Designing a minibinder against NSF attachment protein beta

The target is NSF attachment protein beta from Pseudocrenilabrinae, and the sequence used here may be just one domain of it. The site is mostly helical, with aliphatic and aromatic side chains interspersed with lysines.

Target sequence: MKWSLSDAHSAKPDGLYSWIICFVYSLWVKNCHKISCLCLFSSANKCLLKVGHYSAQLEQYQKAIEIYEQVAMSTMDNPLLKYNAKEYFFKASLCHFIVDELNAKLAIEKYEEMFPAFSDSRELKLLKKLLEAHEEQNSEAFTEAVKEFDFVSRLDQWLTTMLLRIKKTIQGDAGDLK

Starting binder, 73 residues in three helices: DEEEIKLMKKLLELMIKIIDLGEEVPANGDDEAGEKIIKKFYEENMNDEDDEMSVEEAIELAEEFIKILEDLL

In silico complex, binder last:
Amino acid sequence: MKWSLSDAHSAKPDGLYSWIICFVYSLWVKNCHKISCLCLFSSANKCLLKVGHYSAQLEQYQKAIEIYEQVAMSTMDNPLLKYNAKEYFFKASLCHFIVDELNAKLAIEKYEEMFPAFSDSRELKLLKKLLEAHEEQNSEAFTEAVKEFDFVSRLDQWLTTMLLRIKKTIQGDAGDLK
Amino acid sequence: DEEEIKLMKKLLELMIKIIDLGEEVPANGDDEAGEKIIKKFYEENMNDEDDEMSVEEAIELAEEFIKILEDLL
Repeated sequence: MKWSLSDAHSAKPDGLYSWIICFVYSLWVKNCHKISCLCLFSSANKCLLKVGHYSAQLEQYQKAIEIYEQVAMSTMDNPLLKYNAKEYFFKASLCHFIVDELNAKLAIEKYEEMFPAFSDSRELKLLKKLLEAHEEQNSEAFTEAVKEFDFVSRLDQWLTTMLLRIKKTIQGDAGDLK
Repeated sequence: DEEEIKLMKKLLELMIKIIDLGEEVPANGDDEAGEKIIKKFYEENMNDEDDEMSVEEAIELAEEFIKILEDLL
């Protein structure tokens, strides 16, 4: 890997796909207040989840966090869909964690206050185990927590990518055993 | 109010279509011209932070962007 996490977080869009995501995000930003006024969050969430998904893959974590938080908050207020909000708070928490462990801890506390059901979720239990392992620089404990979670719910490619990025911050660049 | 709702839903559908088309456009090493075209379009139409944009204008830009993507396929 020739890139660092800090460089990736500050980079302007490069490559064709990054500009495509940037365009869609800009359309959202210019129109998001109208979506709120028209109470169209349920209709917008499908698009927003795609933008958040790809923003995180492209290492544009600030955009992804803003999107997942907006989707989570609109979802938790919808009595038909509120159970899904835990997933979006989880995704936002993972993005915070990749950027900085302390940011993840603060964000999780905020999310638990906003959505108390998040405290009982499997997702938060995983996050707490990962934070403990990361704080102790225990790569083996990190991997074991992920395997335990994967046994119950198969990891998709996106989640695997994010967890791997977090795990790499435990070992650092110089820690490669080759 | 109903008309605004319909226009906003159309915009959201176009935004999804743009993302889906972007997944189909080859990105690796074969079309720097495509990136330059899209970057120029963005800078000409979206780079002004203070610019107000109606839903109708956003729809027109999204439709034009889709044409650009379809030409790159």

Every structure here is computed, not measured, and each change in binding reflects how a structure prediction model rates that variant's interface.

At the start, binder helix 1 runs from target Leu38 and Leu40, past Val24 and Cys47, to Tyr17 and Tyr54. Helix 2 covers target Leu16, Trp19 and Phe23, the following loop passes target Lys30, and helix 3 reaches target Ile20 and Phe23. Each trial mutates the running best, initially this starting binder, and is compared with it.

1. Glutamate 4 to tryptophan, methionine 8 to threonine, isoleucine 38 to phenylalanine and aspartate 48 to tyrosine come together. Glu4 touches target Leu38, Met8 lies against target Lys34, Ile35 and Leu40, Ile38 meets target Leu16, Trp19 and Ile20, and Asp48 has a backbone hydrogen bond to target Lys30. Predicted binding is weaker. Trp4 only grazes the target, Thr8 loses target Lys34, and Phe38 retains only target Leu16, while the backbone bond survives. Reduced packing probably contributes, though no mutation is isolated.

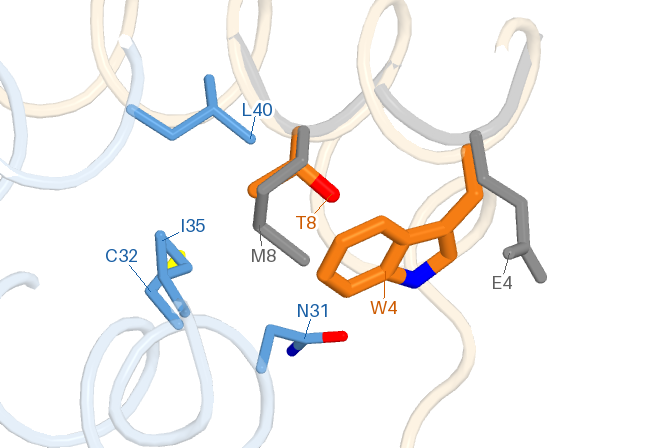
Methionine 8 to threonine and glutamate 4 to tryptophan near target Asn31, Ile35 and Leu40, with the old binder laid onto the new pose, old side chains gray, new ones orange and target residues blue. Only one of the repeated predictions is pictured each time, with dashes for its possible hydrogen bonds; only those that persist from model to model count as bonds in the text.

2. Isoleucine 5 to methionine in helix 1 is paired with alanine 58 to glutamine in helix 3. Ile5 rests on target Leu38, and Ala58 scarcely reaches target Leu27 and Asn31. The modelled interface improves, and both mutations are kept. Met5 meets target Leu40, while Gln58 lies against target Leu27 and hydrogen bonds to Asn31. Glutamine plausibly suits this mixed patch, offering methylene groups to the leucine and an amide to the asparagine.

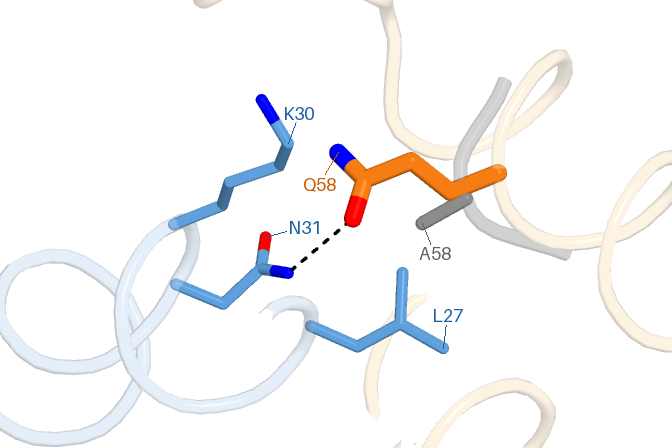
Alanine 58 to glutamine beside target Leu27, Lys30 and Asn31.

3. Aspartate 31 to alanine removes a helix 2 charge that just brushes target Leu16. Predicted binding is about the same, so the running best stays. Ala31 touches target Pro13, and binder Pro26 picks up target Leu16, but these peripheral contacts apparently add little.

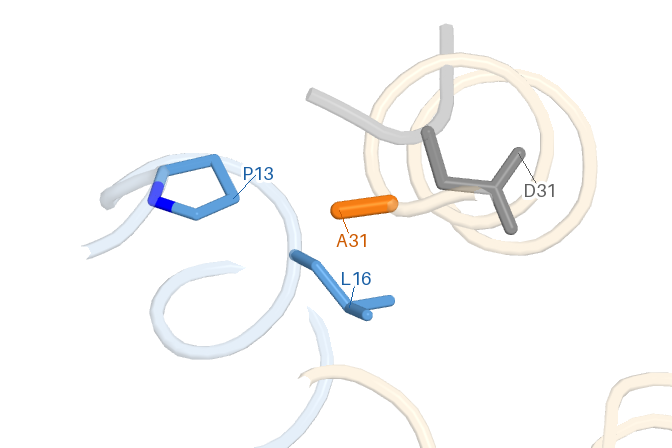
Aspartate 31 to alanine near target Pro13 and Leu16.

4. Aspartate 51 to lysine reverses a loop charge that forms a salt bridge with target Lys30. The modelled interface rates much as before, and the mutation is not kept. Lys51 has a backbone hydrogen bond to the same lysine. The salt bridge seems dispensable, as ion pairs in flexible loops often are.

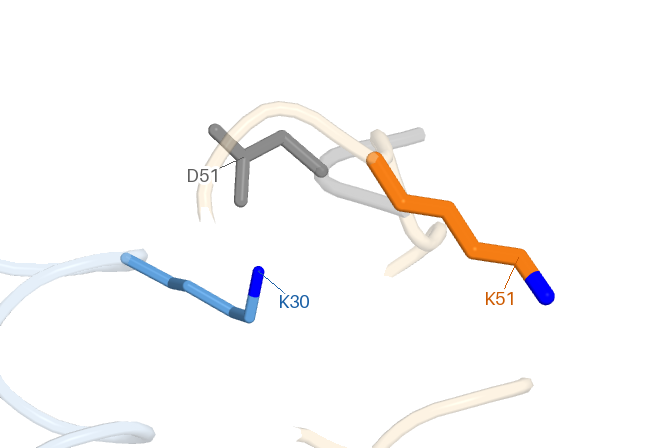
Aspartate 51 to lysine beside target Lys30.

5. Glutamate 4 to leucine accompanies phenylalanine 41 to leucine. In the running best, Glu4 forms a salt bridge with target Lys34, and Phe41 in helix 2 leans on target Phe23. By the model, this variant is far less likely to bind. It cannot be placed reliably, so there are no new contacts to read. Losing the ion pair, the contact between aromatic rings, or both could be responsible.

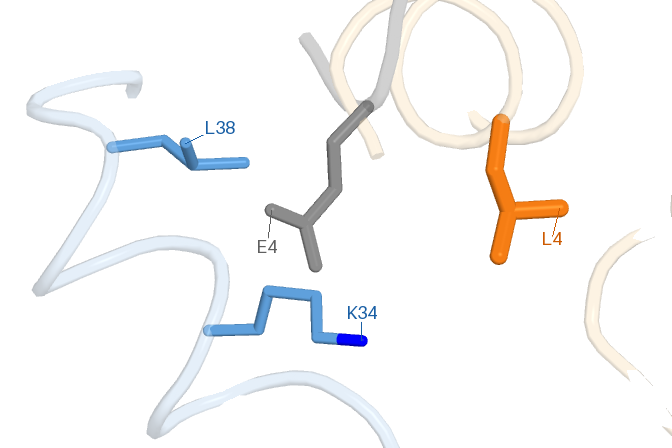
Glutamate 4 to leucine near target Lys34 and Leu38, with the variant laid onto the earlier design's pose.

6. This trial combines isoleucine 16 to leucine, alanine 33 to glutamate, phenylalanine 41 to lysine and aspartate 50 to lysine. Ile16 touches target Lys46, Cys47 and Lys50, Phe41 touches target Phe23, and the others have no lasting partner. Predicted binding is much weaker, with no trustworthy arrangement of the complex. A charge beside target Phe23 is a reasonable suspect, but it is not tested alone.

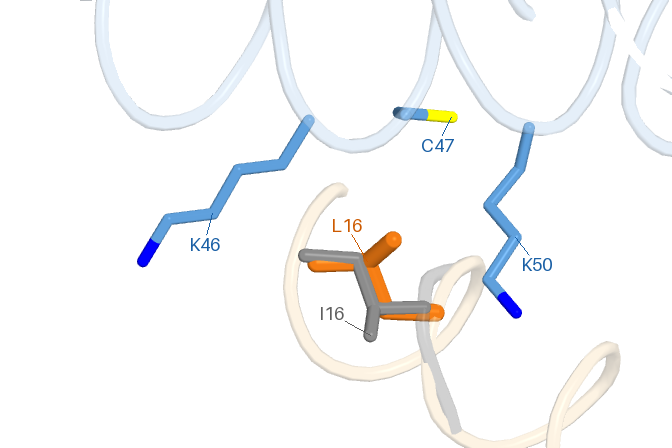
Isoleucine 16 to leucine with target Lys46, Cys47 and Lys50.

7. The mutations are isoleucine 19 to phenylalanine, proline 26 to valine, glutamate 49 to asparagine and aspartate 51 to glutamate. Ile19 contacts target Val24, Lys50 and Tyr54, Asp51 pairs with target Lys30, and Pro26 and Glu49 make no consistent contact. The model finds this design more likely to bind, and all four carry forward. Phe19 keeps the old partners and adds target Ile20, Ile21 and Val51, suggesting that the ring fills a hydrophobic space between target helices. Val26 reaches target Asp14 and Tyr17, and Asn49 makes a backbone hydrogen bond to target Lys30, which Glu51 hardly touches. The credit belongs to the set.

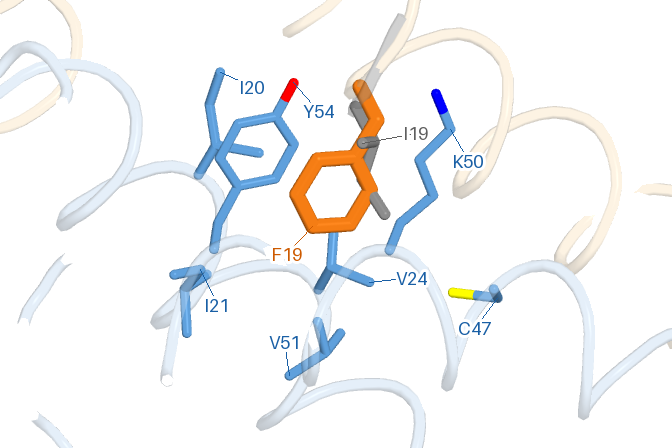
Isoleucine 19 to phenylalanine among target Ile20, Ile21, Val24, Lys50, Val51 and Tyr54.

8. Methionine 5 to alanine and glutamine 58 to serine shorten two side chains. Met5 touches target Leu40, and Gln58 engages target Leu27 and Asn31. The modelled interface deteriorates sharply. Ala5 sits against target Leu38, and Ser58 keeps the hydrogen bond to target Asn31 but loses Leu27. Less nonpolar contact at either position could explain the result.

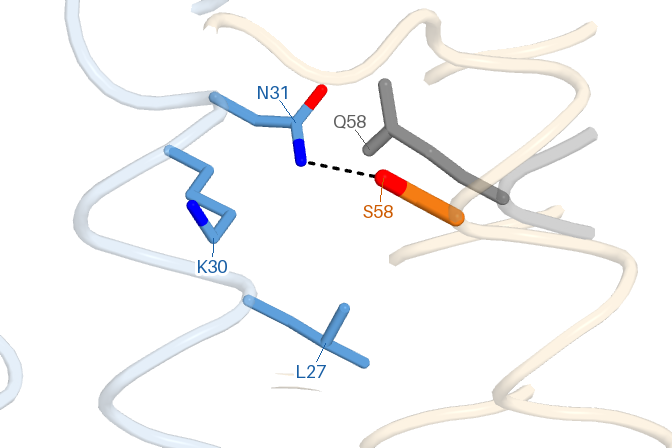
Glutamine 58 to serine near target Leu27, Lys30 and Asn31.

9. Isoleucine 16 to leucine joins glycine 22 to phenylalanine, lysine 39 to methionine and phenylalanine 41 to methionine. Ile16 meets target Lys46 and Cys47, Gly22 skims target Leu16, Tyr17 and Ile20, Lys39 lies on target Trp19, and Phe41 on target Phe23. Predicted binding is far weaker. Leu16 and Met39 of the binder retain their partners, and Phe22 presses on the residues glycine skimmed, but Met41 loses target Phe23. Binder Glu23, Val25 and Val26 also shed contacts, so the new ring may crowd its neighbours.

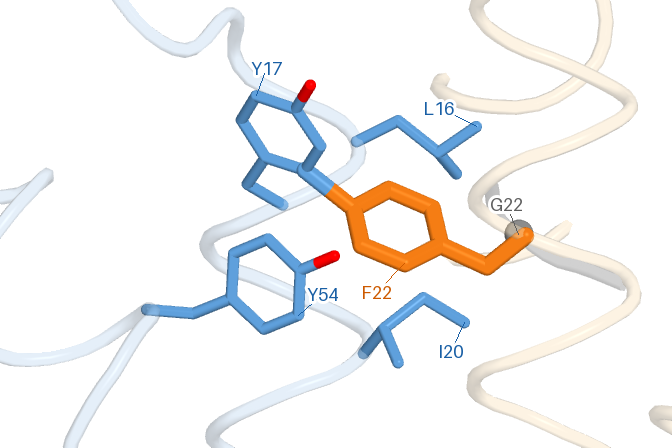
Glycine 22 to phenylalanine with target Leu16, Tyr17, Ile20 and Tyr54.

10. Leucine 11 to asparagine and aspartate 20 to isoleucine both alter helix 1. Leu11 lightly touches target Leu27 and Asn31, while Asp20 forms a salt bridge with target Lys50. The variant is much less likely to bind, by the model. Asn11 only grazes target Asn31, and Ile20 finds no stable partner. The missing salt bridge may matter, as may asparagine's poor ability to support a helix.

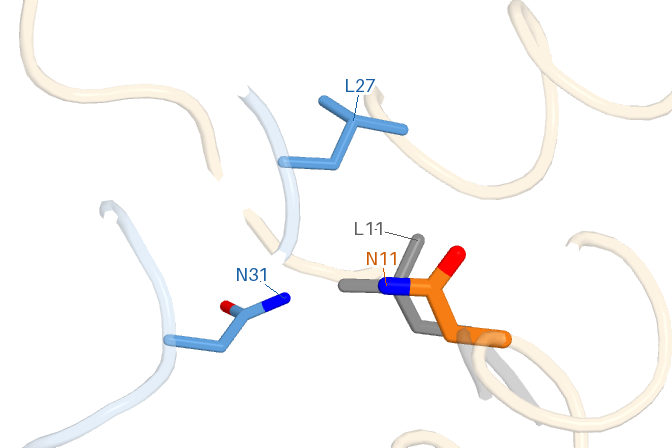
Leucine 11 to asparagine near target Leu27 and Asn31.

11. Glutamate 4 to serine, leucine 12 to methionine, glutamate 23 to tryptophan and phenylalanine 65 to tyrosine are combined. Glu4 brushes target Lys34 and Leu38, Leu12 sits against target Leu40, Ser43 and Ala44, and Phe65 covers target Ile20 and Phe23. Glu23 touches target Tyr17, hydrogen bonds to Tyr54 and pairs with Lys50. Predicted binding weakens greatly, and the model settles on no dependable placement. Tryptophan's inability to reproduce the carboxylate's interactions is one possible cause among several.

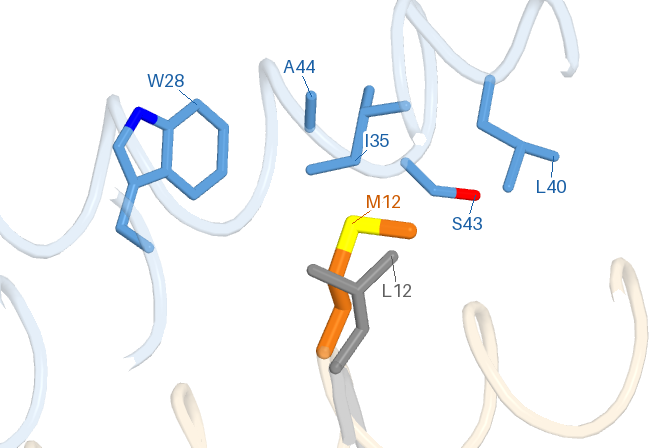
Leucine 12 to methionine among target Trp28, Ile35, Leu40, Ser43 and Ala44.

12. This trial makes glutamate 4 to leucine, leucine 12 to isoleucine, valine 25 to alanine and glutamate 64 to glutamine. Glu4 and Leu12 sit as just described, Val25 touches target Leu16, and Glu64 has no regular partner. The modelled interface deteriorates. Leu4 rests on target Leu38 and Ile12 keeps leucine's partners, but Ala25 hardly reaches target Leu16. Binder Phe41 and Leu61 both lose target Phe23, so the cost may partly lie away from the mutations.

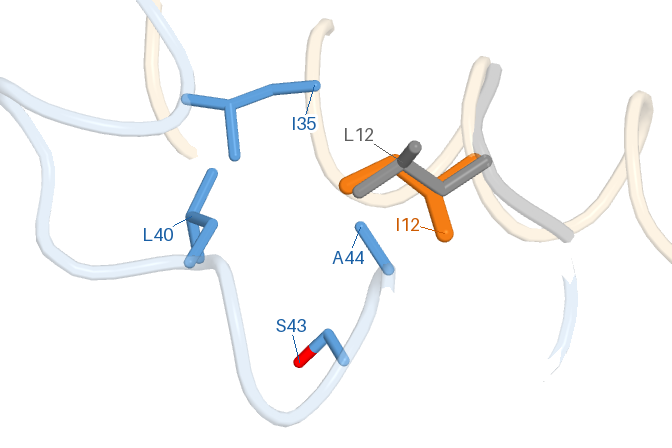
Leucine 12 to isoleucine with target Ile35, Leu40, Ser43 and Ala44.

13. Glycine 34 to threonine and glutamate 35 to methionine come with glutamate 51 to arginine and valine 55 to leucine. Glu35 touches target Gly15 and Leu16, close to the like charge of target Asp14. The others make only glancing contact, Gly34 with target Leu16, Glu51 with target Lys30, and Val55 with target Asn31 and Lys34. By the model, binding becomes less likely. Met35 keeps the packing without the repulsion, Thr34 and Arg51 have no steady partners, and Leu55 remains marginal. These contacts do not clearly explain the decline.

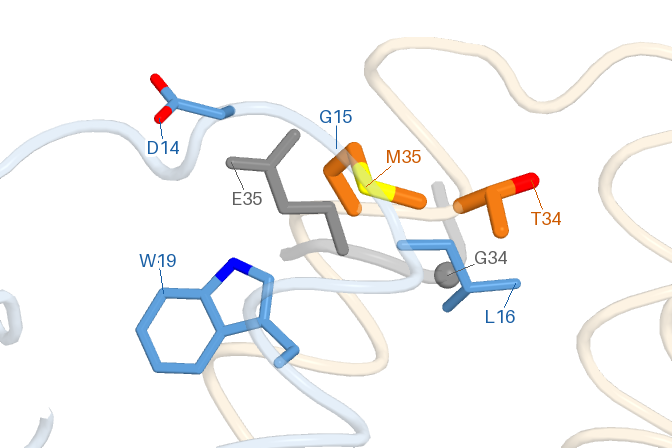
Glutamate 35 to methionine and glycine 34 to threonine near target Asp14, Gly15, Leu16 and Trp19.

14. Glutamine 58 to serine is now tested alone, replacing the side chain that spans target Leu27 and Asn31. Predicted binding is much weaker. Ser58 again hydrogen bonds to target Asn31 without reaching Leu27, and binder Glu23 loses its salt bridge to target Lys50. This mutation could account for trial 8 by itself, and it suggests that glutamine's reach and packing matter beyond the hydrogen bond.

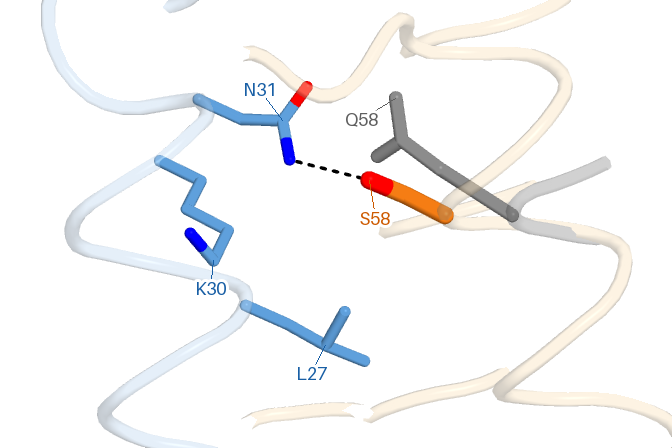
Glutamine 58 to serine beside target Leu27, Lys30 and Asn31.

15. Glutamate 23 to proline changes the helix 1 residue that engages target Tyr17, Lys50 and Tyr54. The modelled interface deteriorates severely. Pro23 retains only target Tyr17, and binder Ile18 and Phe19 lose target Ile20. The salt bridge and hydrogen bond are gone, but proline may also distort the helix, and the two effects cannot be separated.

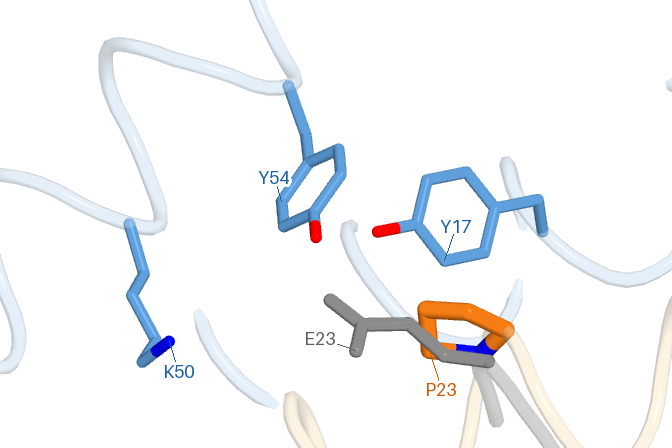
Glutamate 23 to proline with target Tyr17, Lys50 and Tyr54.

16. Phenylalanine 19 to tyrosine is paired with lysine 39 to tyrosine. Phe19 nestles among target Ile20, Ile21, Val24, Lys50, Val51 and Tyr54, and Lys39 lies on target Trp19. The model rates this variant far less likely to bind. Tyr39 keeps its partner, while Tyr19 loses only target Ile20. Burying a hydroxyl in largely nonpolar surroundings could be costly, although position 39 may share the blame.

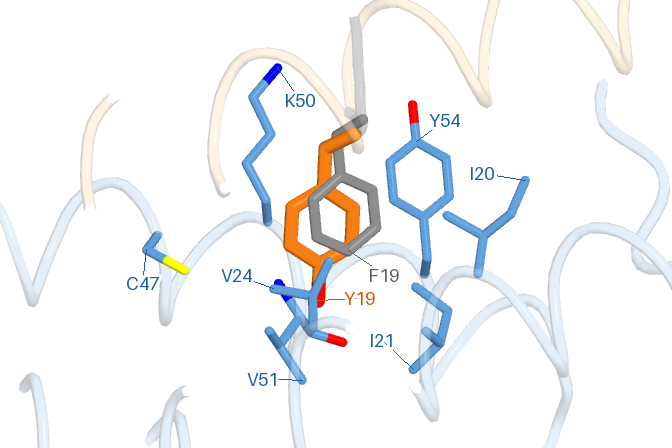
Phenylalanine 19 to tyrosine among target Ile20, Ile21, Val24, Lys50, Val51 and Tyr54.

17. Isoleucine 38 to methionine changes a helix 2 residue touching target Leu16 and Trp19. Predicted binding is stronger, and the mutation is kept. Met38 contacts only target Leu16, which binder Glu35 loses, while binder Ala62 gains target Phe23. The local contacts do not explain the gain; perhaps an unbranched side chain lets the helices settle more comfortably.

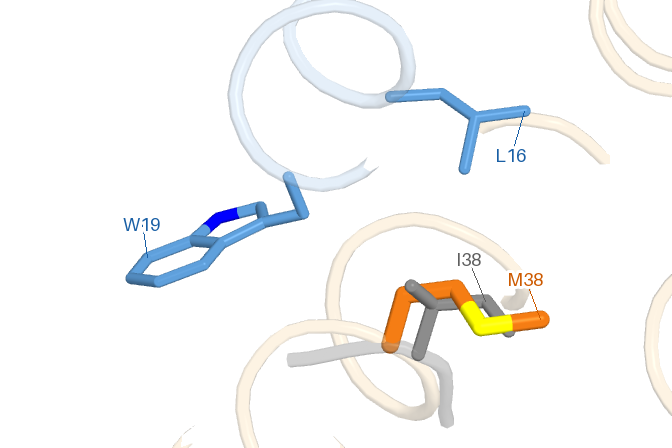
Isoleucine 38 to methionine beside target Leu16 and Trp19.

18. Aspartate 31 to alanine accompanies phenylalanine 65 to alanine. Asp31 now sits against the like charge of target Asp14, and Phe65 covers target Ile20 and Phe23. The modelled interface deteriorates. Ala31 just brushes target Leu16, Ala65 keeps target Phe23 but loses Ile20, and binder Ala62 loses target Phe23. Since the position 31 mutation is neutral on an earlier design in trial 3, the missing ring is the likelier cause.

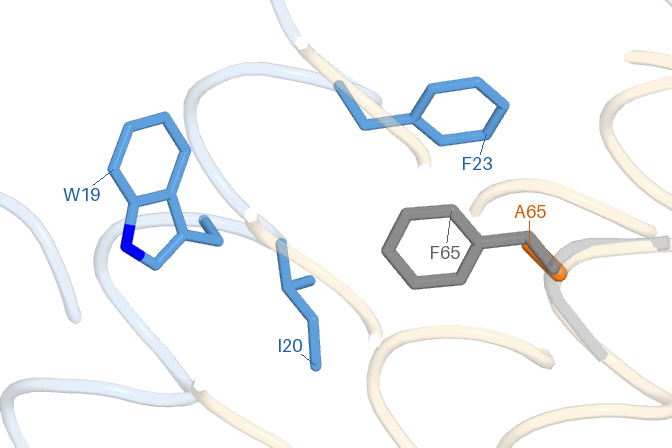
Phenylalanine 65 to alanine near target Trp19, Ile20 and Phe23.

The overall best is the design from trial 17, whose predicted binding is far stronger than the starting binder's and whose interface is modelled with confidence. It carries Met5 and Gln58 from trial 2, Phe19, Val26, Asn49 and Glu51 from trial 7, and Met38.

Final sequence: DEEEMKLMKKLLELMIKIFDLGEEVVANGDDEAGEKIMKKFYEENMNDNDEEMSVEEQIELAEEFIKILEDLL

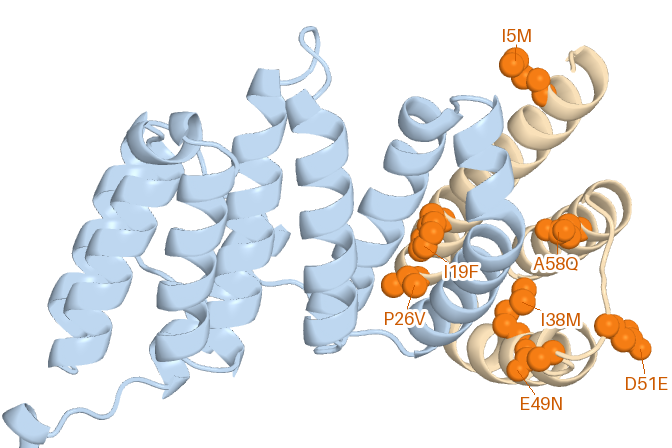
The whole final complex, with the target pale blue, the binder pale orange and side chains that differ from the start as orange spheres.

For this target, the predictions favor a hydrophobic helix 1 face built from binder Met8, Leu12, Met15, Ile16, Ile18 and Phe19, with that last ring reaching target Ile20, Ile21 and Val51. They also favor phenylalanines at binder positions 41 and 65 around target Phe23, and methionine over isoleucine at binder position 38. At the polar edges, they favor binder Gln58 across target Leu27 and Asn31, and acidic residues at binder positions 20 and 23 facing target Lys50, with Glu23 also bonding to target Tyr54. The charges at binder positions 31 and 51 appear to matter little.

The clearest things to avoid in the binder are serine at 58 and proline at 23, each tested alone. Combined mutations also argue, less firmly, against replacing Phe41, shrinking Phe65, adding a hydroxyl at 19, removing the acid at 20 or putting a bulky ring at 22.